Substitutions in a minibinder against a discoidin domain-containing protein

The surface this binder covers, on a discoidin domain-containing protein from Paenibacillus phytohabitans, is a beta strand near the end of the target sequence and the nonpolar side chains beside it. The 76-residue minibinder lays its fourth strand alongside, pairing backbone to backbone. All structures and outcomes here are computed predictions, with no binding measured.

Target sequence: MAGARKLTDNNPSTNWSSVQHGSEAETEWIVLGLGDQKMVGGISLTPRANLSFPKDFSIQSSEDTVNWKDIPNQTYSNYINNGSVQTFNFGSSVKARYIRVLVTKLGKDDMGNYYFQLGEIKATLTGAGANW

Starting binder: DDDDYDEERRLTFEPGSPFTRESGGLRRRKGVWEVELLVPTPETVTLYLFQVPLSEDPTAVARARMAEILAELAAQ

Predicted complex (target, then binder):
């Protein structure tokens, strides 16, 4: 019930990655640290229900959390979330220590507040990355 | 700062566990504990995110959830 409580409670909690915003035109992000340099083939994002999923976002990689590179073809506008796990295949292996989802247009929760919220983020490693 | 946390804790895992200090975290926010569990495997790296009511022991709940995840991975 913990995830679902966020839909109706007065806790302004975003899942550690976002505070509440009054408009969609705010920037937010989540960073997944892979623990070491890995070869990554894609990510999946598990929404917290059909709420607070980003409308505009890019998926990026980094070695140091300071310098970020856009992963090719991983920039989305007016994205429609259906409540299921959303999977993003990169089409090639990306070498990274960190993956970031950078949000530039937020979704809303059921109270009309803007957040970036997720239940899960998973990186899928390629064969070479899987042996690191 | 922008965080609305009034307490932060990191999970401590048993020696010999595949999890490290980086594998889990607890943050107390108004009304709940927020739990992050980072679970690496040879094929994936997954960050699980969930909440625990303040009335419960968040370390015990997080460890129970971790045990469920590990059992699921072992069944693959």
């Amino acid at each position: 019930m913990a995830g679902a409580r966020k839909l109706t409670d007065n806790n302004p909690s975003t899942n550690w990655s976002s505070v509440q915003h009054g408009s969609e035109a705010e920037t937010e992000w989540i960073v997944l640290g892979l623990g070491d340099q890995k070869m990554v083939g894609g990510i999946s994002l598990t929404p917290r229900a059909n709420l607070s999923f980003p409308k505009d976002f890019s998926i990026q990689s980094s070695e140091d959390t300071v310098n970020w590179k856009d992963i090719p073809n991983q920039t989305y506008s007016n994205y429609i979330n259906n409540g299921s796990v959303q999977t993003f295949n990169f089409g090639s292996s990306v070498k990274a220590r960190y993956i970031r989802v950078l949000v530039t247009k937020l979704g809303k929760d059921d109270m009309g507040n803007y957040y970036f919220q997720l239940g899960e983020i998973k990186a899928t490693l390629t064969g070479a990355g899987a042996n690191w | 700062d922008d965080d609305d946390y009034d307490e932060e804790r990191r999970l401590t895992f048993e020696p010999g566990s595949p999890f490290t200090r980086e594998s889990g975290g607890l943050r107390r926010r108004k009304g709940v504990w927020e739990v992050e569990l980072l679970v690496p495997t040879p094929e994936t790296v997954t960050l699980y995110l969930f909440q625990v009511p303040l009335s419960e022991d968040p370390t015990a709940v997080a460890r129970a959830r971790m045990a469920e995840i590990l059992a699921e991975l072992a069944a693959q």

Each design makes substitutions in the current lead, the best binder so far, which at first is the starting sequence.

1. The first design changes E to S at position 43 and L to K at position 49. Binder E43 forms a backbone hydrogen bond with target L125, while L49 forms one with target G119 and packs against W16, L118 and G119. The prediction: a worse binder. S43 keeps its bond, but K49 bonds to target W16 instead of G119 as the binder shifts. A charge may be unwelcome among these nonpolar groups, though neither substitution is isolated.

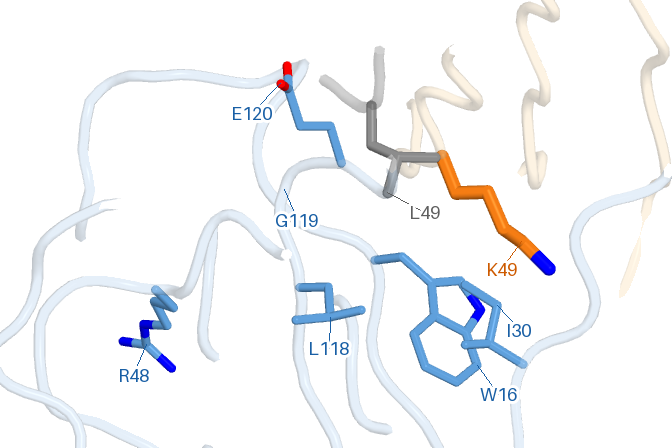
L to K at position 49 near target W16, I30 and G119, with the old side chain gray, the new one orange and target residues blue. The close-ups each come from a single predicted structure, whose polar contacts are dashed; the text follows the consensus of the predictions, so the two can differ.

2. E to R at position 34 comes with Q to M at position 51. Binder E34 grazes target W16, and Q51 grazes target N15 and R48. Relative to the current lead, predicted association is essentially unaltered. In a shifted pose, R34 hydrogen-bonds to the backbone of target S17, and M51 meets target L7, T14 and W16, without evident benefit.

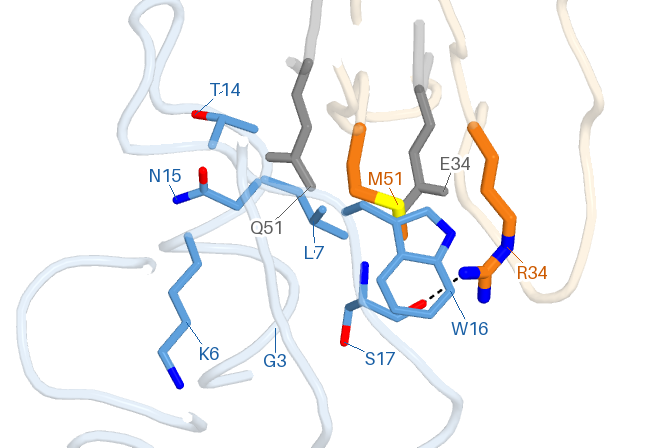
Q to M at position 51 and E to R at position 34, near target L7, W16 and S17.

3. L to M at position 49 replaces the leucine lying against target W16, L118 and G119. The computed verdict is an equivalent binder, so leucine stays. M49 keeps the backbone bond to target G119 and packs against W16, I30, L118 and E120. Flexible, nonpolar methionine seems a fair stand-in.

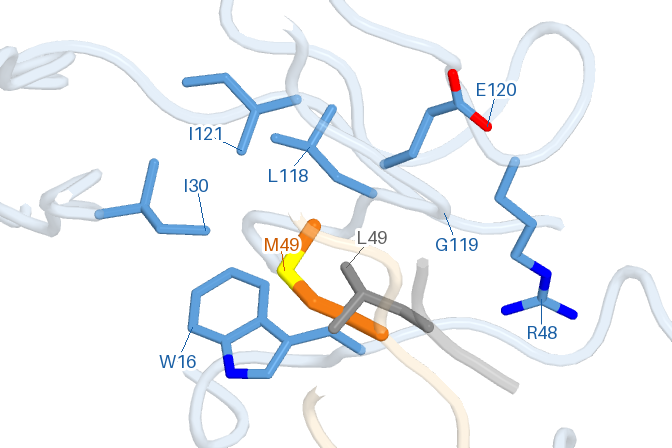
L to M at position 49, near target W16, I30 and L118.

4. E to Q at position 34 accompanies L to K at position 49. Both old residues reach target W16, E34 only faintly. The variant is predicted to be affinity-lowering. K49 rests against target W16 and I30 but loses L118 and the G119 bond. Lysine, shared with design 1, is the likelier cause.

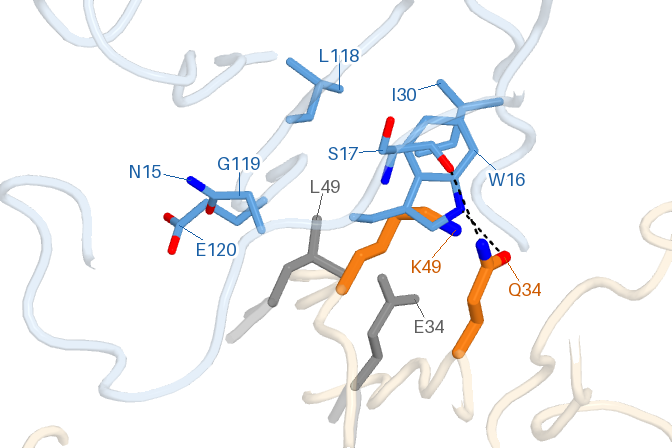
L to K at position 49 and E to Q at position 34, near target W16, S17 and I30.

5. V to S at position 45 alters a residue that packs against target L34 and L125 and pairs with the backbone of A123. Of the two designs, the better predicted binder is the current lead, by far. The variant cannot be placed reliably on the target. Small, polar serine probably removes nonpolar packing that holds the strands together.

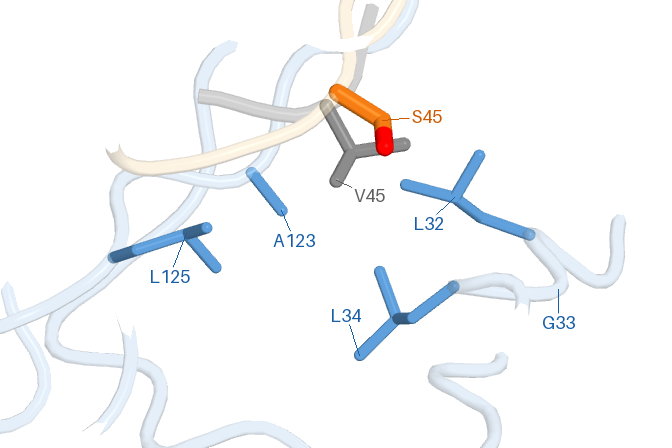
V to S at position 45, laid onto the earlier pose, near target L34, A123 and L125.

6. R to Y at position 29 joins E to D at position 36. Both old residues brush target W16, and R29 also brushes target S18. The prediction: no appreciable change in binding. The binder shifts, bringing Y29 against target K6 and L7 and binder P53 against target P12, while D36 has no lasting contact. These additions apparently contribute little.

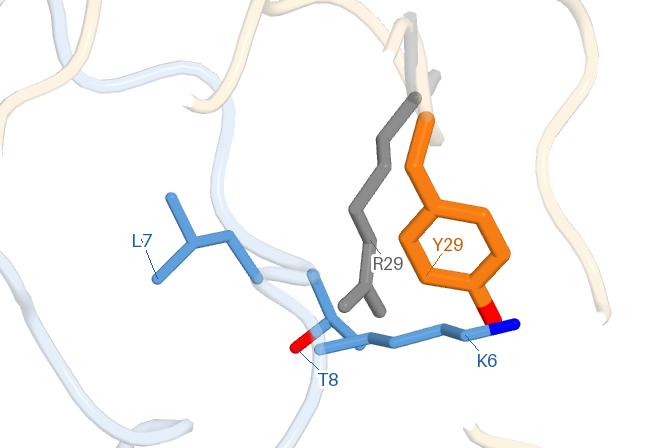
R to Y at position 29, with the old binder laid onto the new pose, near target K6 and L7.

7. L to W at position 49 puts a large ring system where leucine meets target W16, L118 and G119. Relative to the current lead, this weakens the modelled association. W49 touches target N15, W16 and G119 through I121, but the G119 backbone bond is gone. Its bulk may push the strands out of alignment.

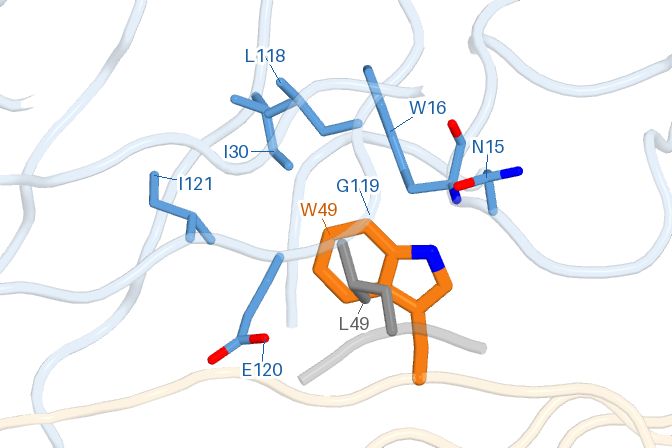
L to W at position 49, near target N15, W16 and G119.

8. E to R at position 36 is paired with P to S at loop position 42. Binder E36 skims target W16, and P42 skims target L125 and A130. The computed verdict is an equivalent binder. R36 has no stable contact and S42 only grazes target L125 and A128, suggesting that both remain peripheral.

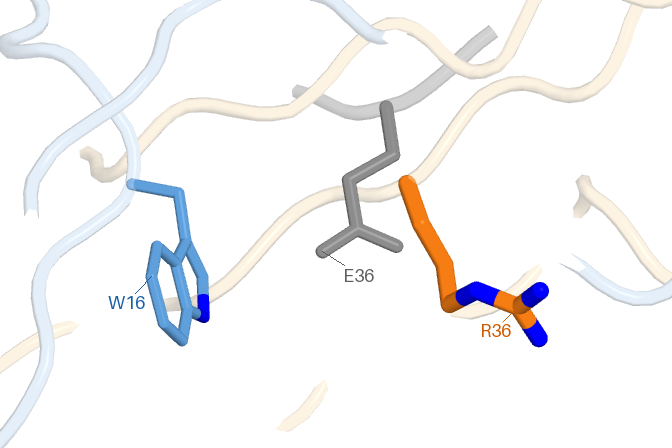
E to R at position 36, with target W16.

9. R to Y at position 29 returns, with L to S at position 49. Binder R29 lightly touches target W16 and S18, and L49 sits against target W16, L118 and G119. This variant is predicted to lower affinity. Y29 merely brushes target V19, and S49 retains only target W16. Serine is probably too small and polar here, though its effect is not isolated.

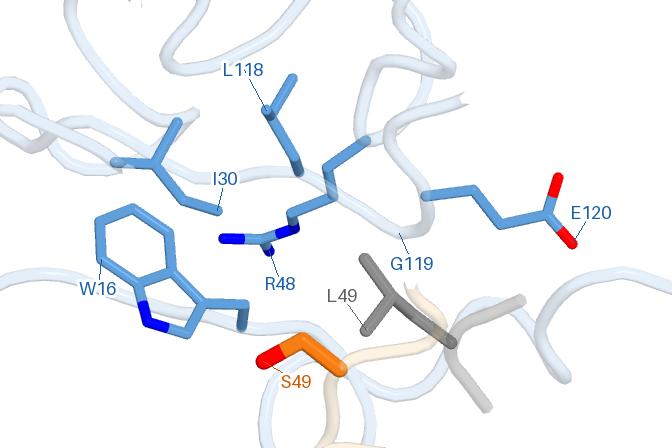
L to S at position 49, near target W16, L118 and G119.

10. L to Y at position 49 places an aromatic side chain at leucine's site beside target W16, L118 and G119. Between variant and current lead, the prediction favors the lead. Y49 lies against target N15 and W16, giving up L118 and the G119 bond. Like tryptophan, it seems to fit poorly.

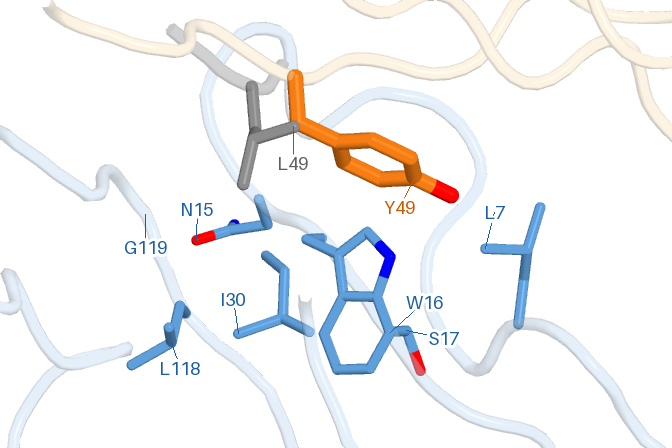
L to Y at position 49, near target N15, W16 and L118.

11. R to Q at position 29 removes a charge that just reaches target W16 and S18. The prediction: binding stays about the same. Q29 makes no persistent contact, so arginine's light touch probably matters little in this lead.

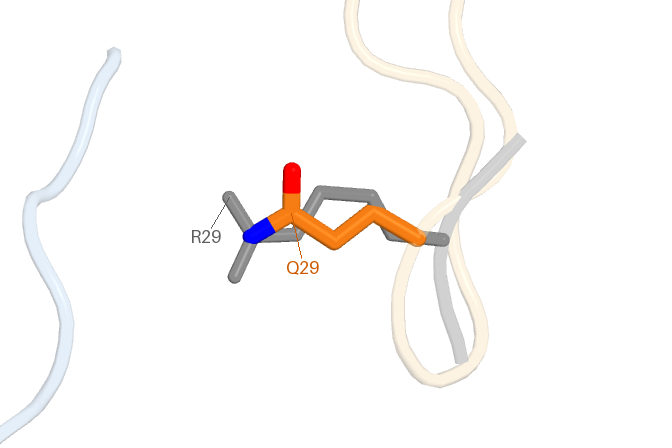
R to Q at position 29, with the old binder laid onto the new pose and no target residue close enough to draw.

12. T to R at position 41 changes a third-strand residue that grazes target L125. Relative to the current lead, predicted association weakens. The binder shifts, yet R41 still grazes the same leucine, so the contacts do not explain the loss.

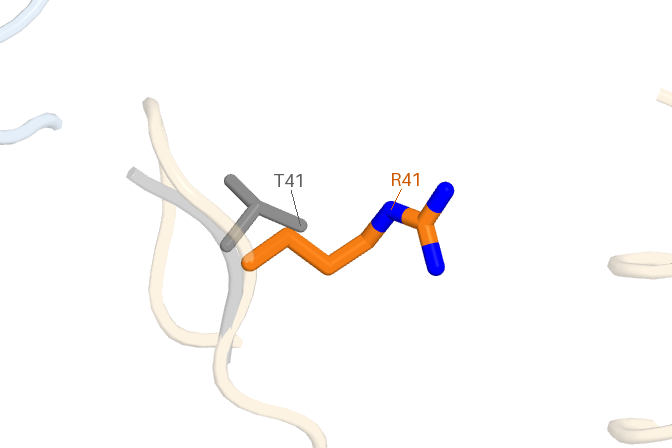
T to R at position 41, with no target residue close enough to draw.

13. E to W at position 36 is combined with L to Y at position 49. Binder E36 brushes target W16, which L49 contacts along with target L118 and G119. The computed verdict is an impaired binder. W36 finds no steady partner, and Y49 keeps only target W16. Tyrosine, unfavorable alone, could account for this.

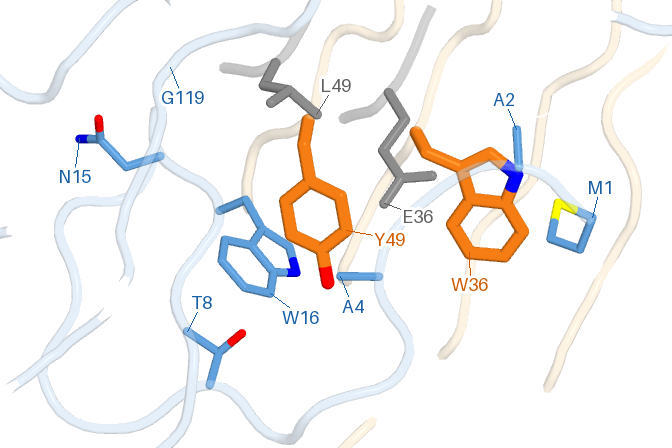
L to Y at position 49 and E to W at position 36, near target N15, W16 and G119.

14. T to A at position 44 comes with L to I at position 49. Binder T44 rests on target K122, and L49 on target W16, L118 and G119. The variant is modelled as affinity-lowering. A44 keeps its contact, while I49 retains the bond to target G119 but loses its packing. Isoleucine's branch next to the backbone may be the problem, though alanine could contribute.

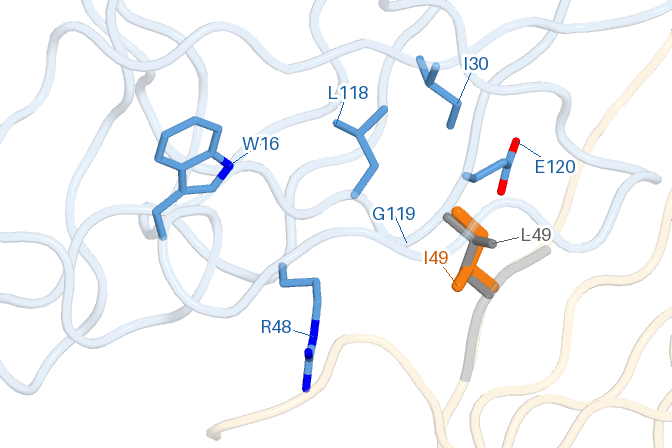
L to I at position 49, near target W16, L118 and G119.

15. L to M at position 49 is joined by Q to M at position 51. Binder L49 packs against target W16, L118 and G119, while Q51 skims target N15 and R48. Of the two designs, the better predicted binder is the variant, which becomes the current lead. In a shifted pose, M49 makes backbone bonds to both target W16 and G119 and packs against W16, I30, L118 and E120. M51 covers target W16 and S17, and binder V61 reaches target P12. Neither methionine helped in earlier designs, so they may act together.

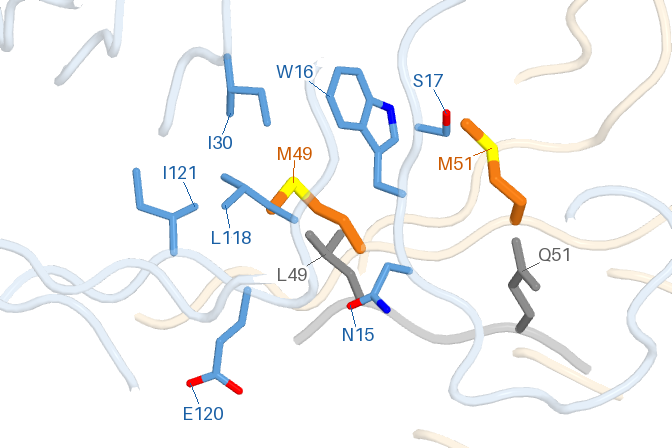
L to M at position 49 and Q to M at position 51, near target W16, S17 and I30.

16. M to L at position 51 replaces the methionine lying on target W16 and S17. The prediction: no real change in binding, so methionine stays. L51 has no lasting contact as the binder shifts, suggesting that packing from this position is dispensable.

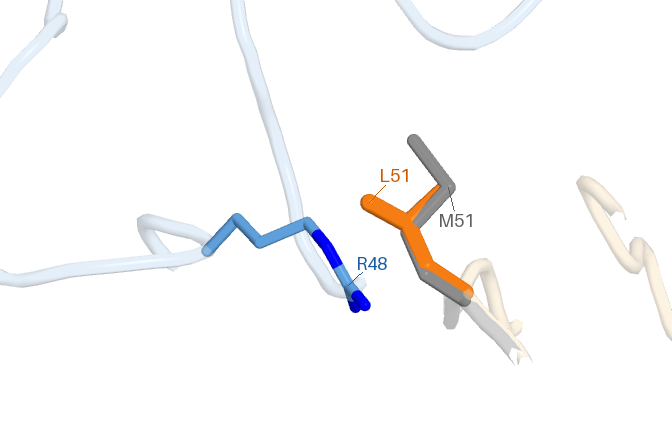
M to L at position 51, with the old binder laid onto the new pose, near target R48.

17. P to S at position 40 alters a third-strand residue with no stable target contact. Relative to the current lead, this strengthens the predicted association, and it is carried forward. Binder S40, R21 and P42 now pack against target W132, and binder P18 makes a backbone hydrogen bond to it, while the V61 contact with target P12 is lost. Removing proline's rigid ring may let the binder accommodate this terminal tryptophan.

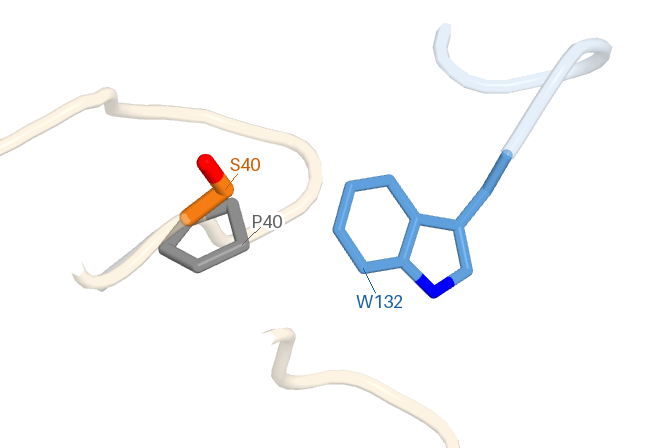
P to S at position 40, beside target W132.

18. R to M at position 65 changes a helix residue with no steady partner on the target. The computed verdict is an equivalent binder, and arginine stays. M65 gains a nonpolar contact with target L7, apparently too peripheral to matter.

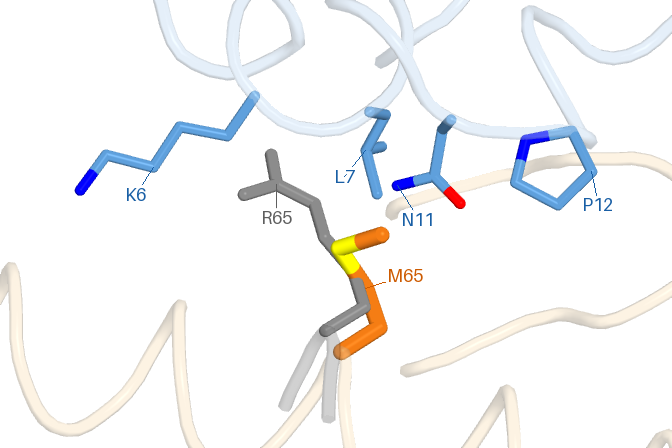
R to M at position 65, near target K6, L7 and P12.

19. E to K at position 36 reverses the charge of a residue with no persistent target contact in the current lead. The variant is predicted to be affinity-enhancing and is kept. K36 makes no steady contact either, but binder R29 now hydrogen-bonds to the backbone of target S17, and binder E34 hydrogen-bonds to and packs against target W16. The effect seems indirect, perhaps through relief of charge repulsion with nearby E34.

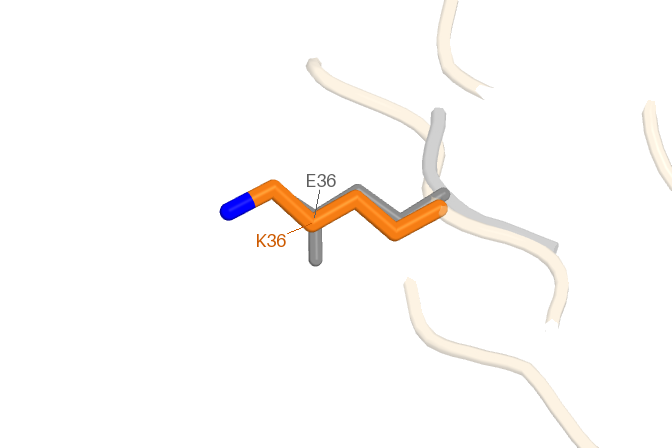
E to K at position 36, with no target residue close enough to draw.

Design 19 is the best overall, with a confidently modelled interface and far better predicted binding than the start. It carries E to K at position 36, P to S at position 40, L to M at position 49 and Q to M at position 51.

Final binder: DDDDYDEERRLTFEPGSPFTRESGGLRRRKGVWEVKLLVSTPETVTLYMFMVPLSEDPTAVARARMAEILAELAAQ

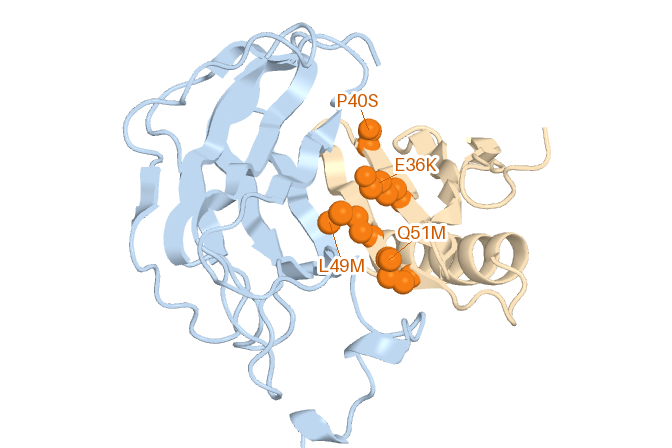
The whole final complex, with the target pale blue, the binder pale orange and side chains that differ from the start as orange spheres.

The predictions favor a binder whose residues 43 to 49 pair with target G119 to L125 through the backbone, supported by nonpolar side chains. Binder position 45 favors valine against target L34 and L125, and serine there is very costly. Position 49 favors leucine or methionine against target W16 and L118, with methionine doing best alongside methionine or leucine at 51. Aromatic rings at 49 are best avoided, as probably are lysine, serine and isoleucine, which appear only with other substitutions. Arginine at 41 is also disfavored.

Around this core, the predictions favor serine at binder position 40, which helps engage target W132, and lysine at 36, which accompanies closer contact with target W16 and S17. Added contacts with target L7 bring no predicted gain.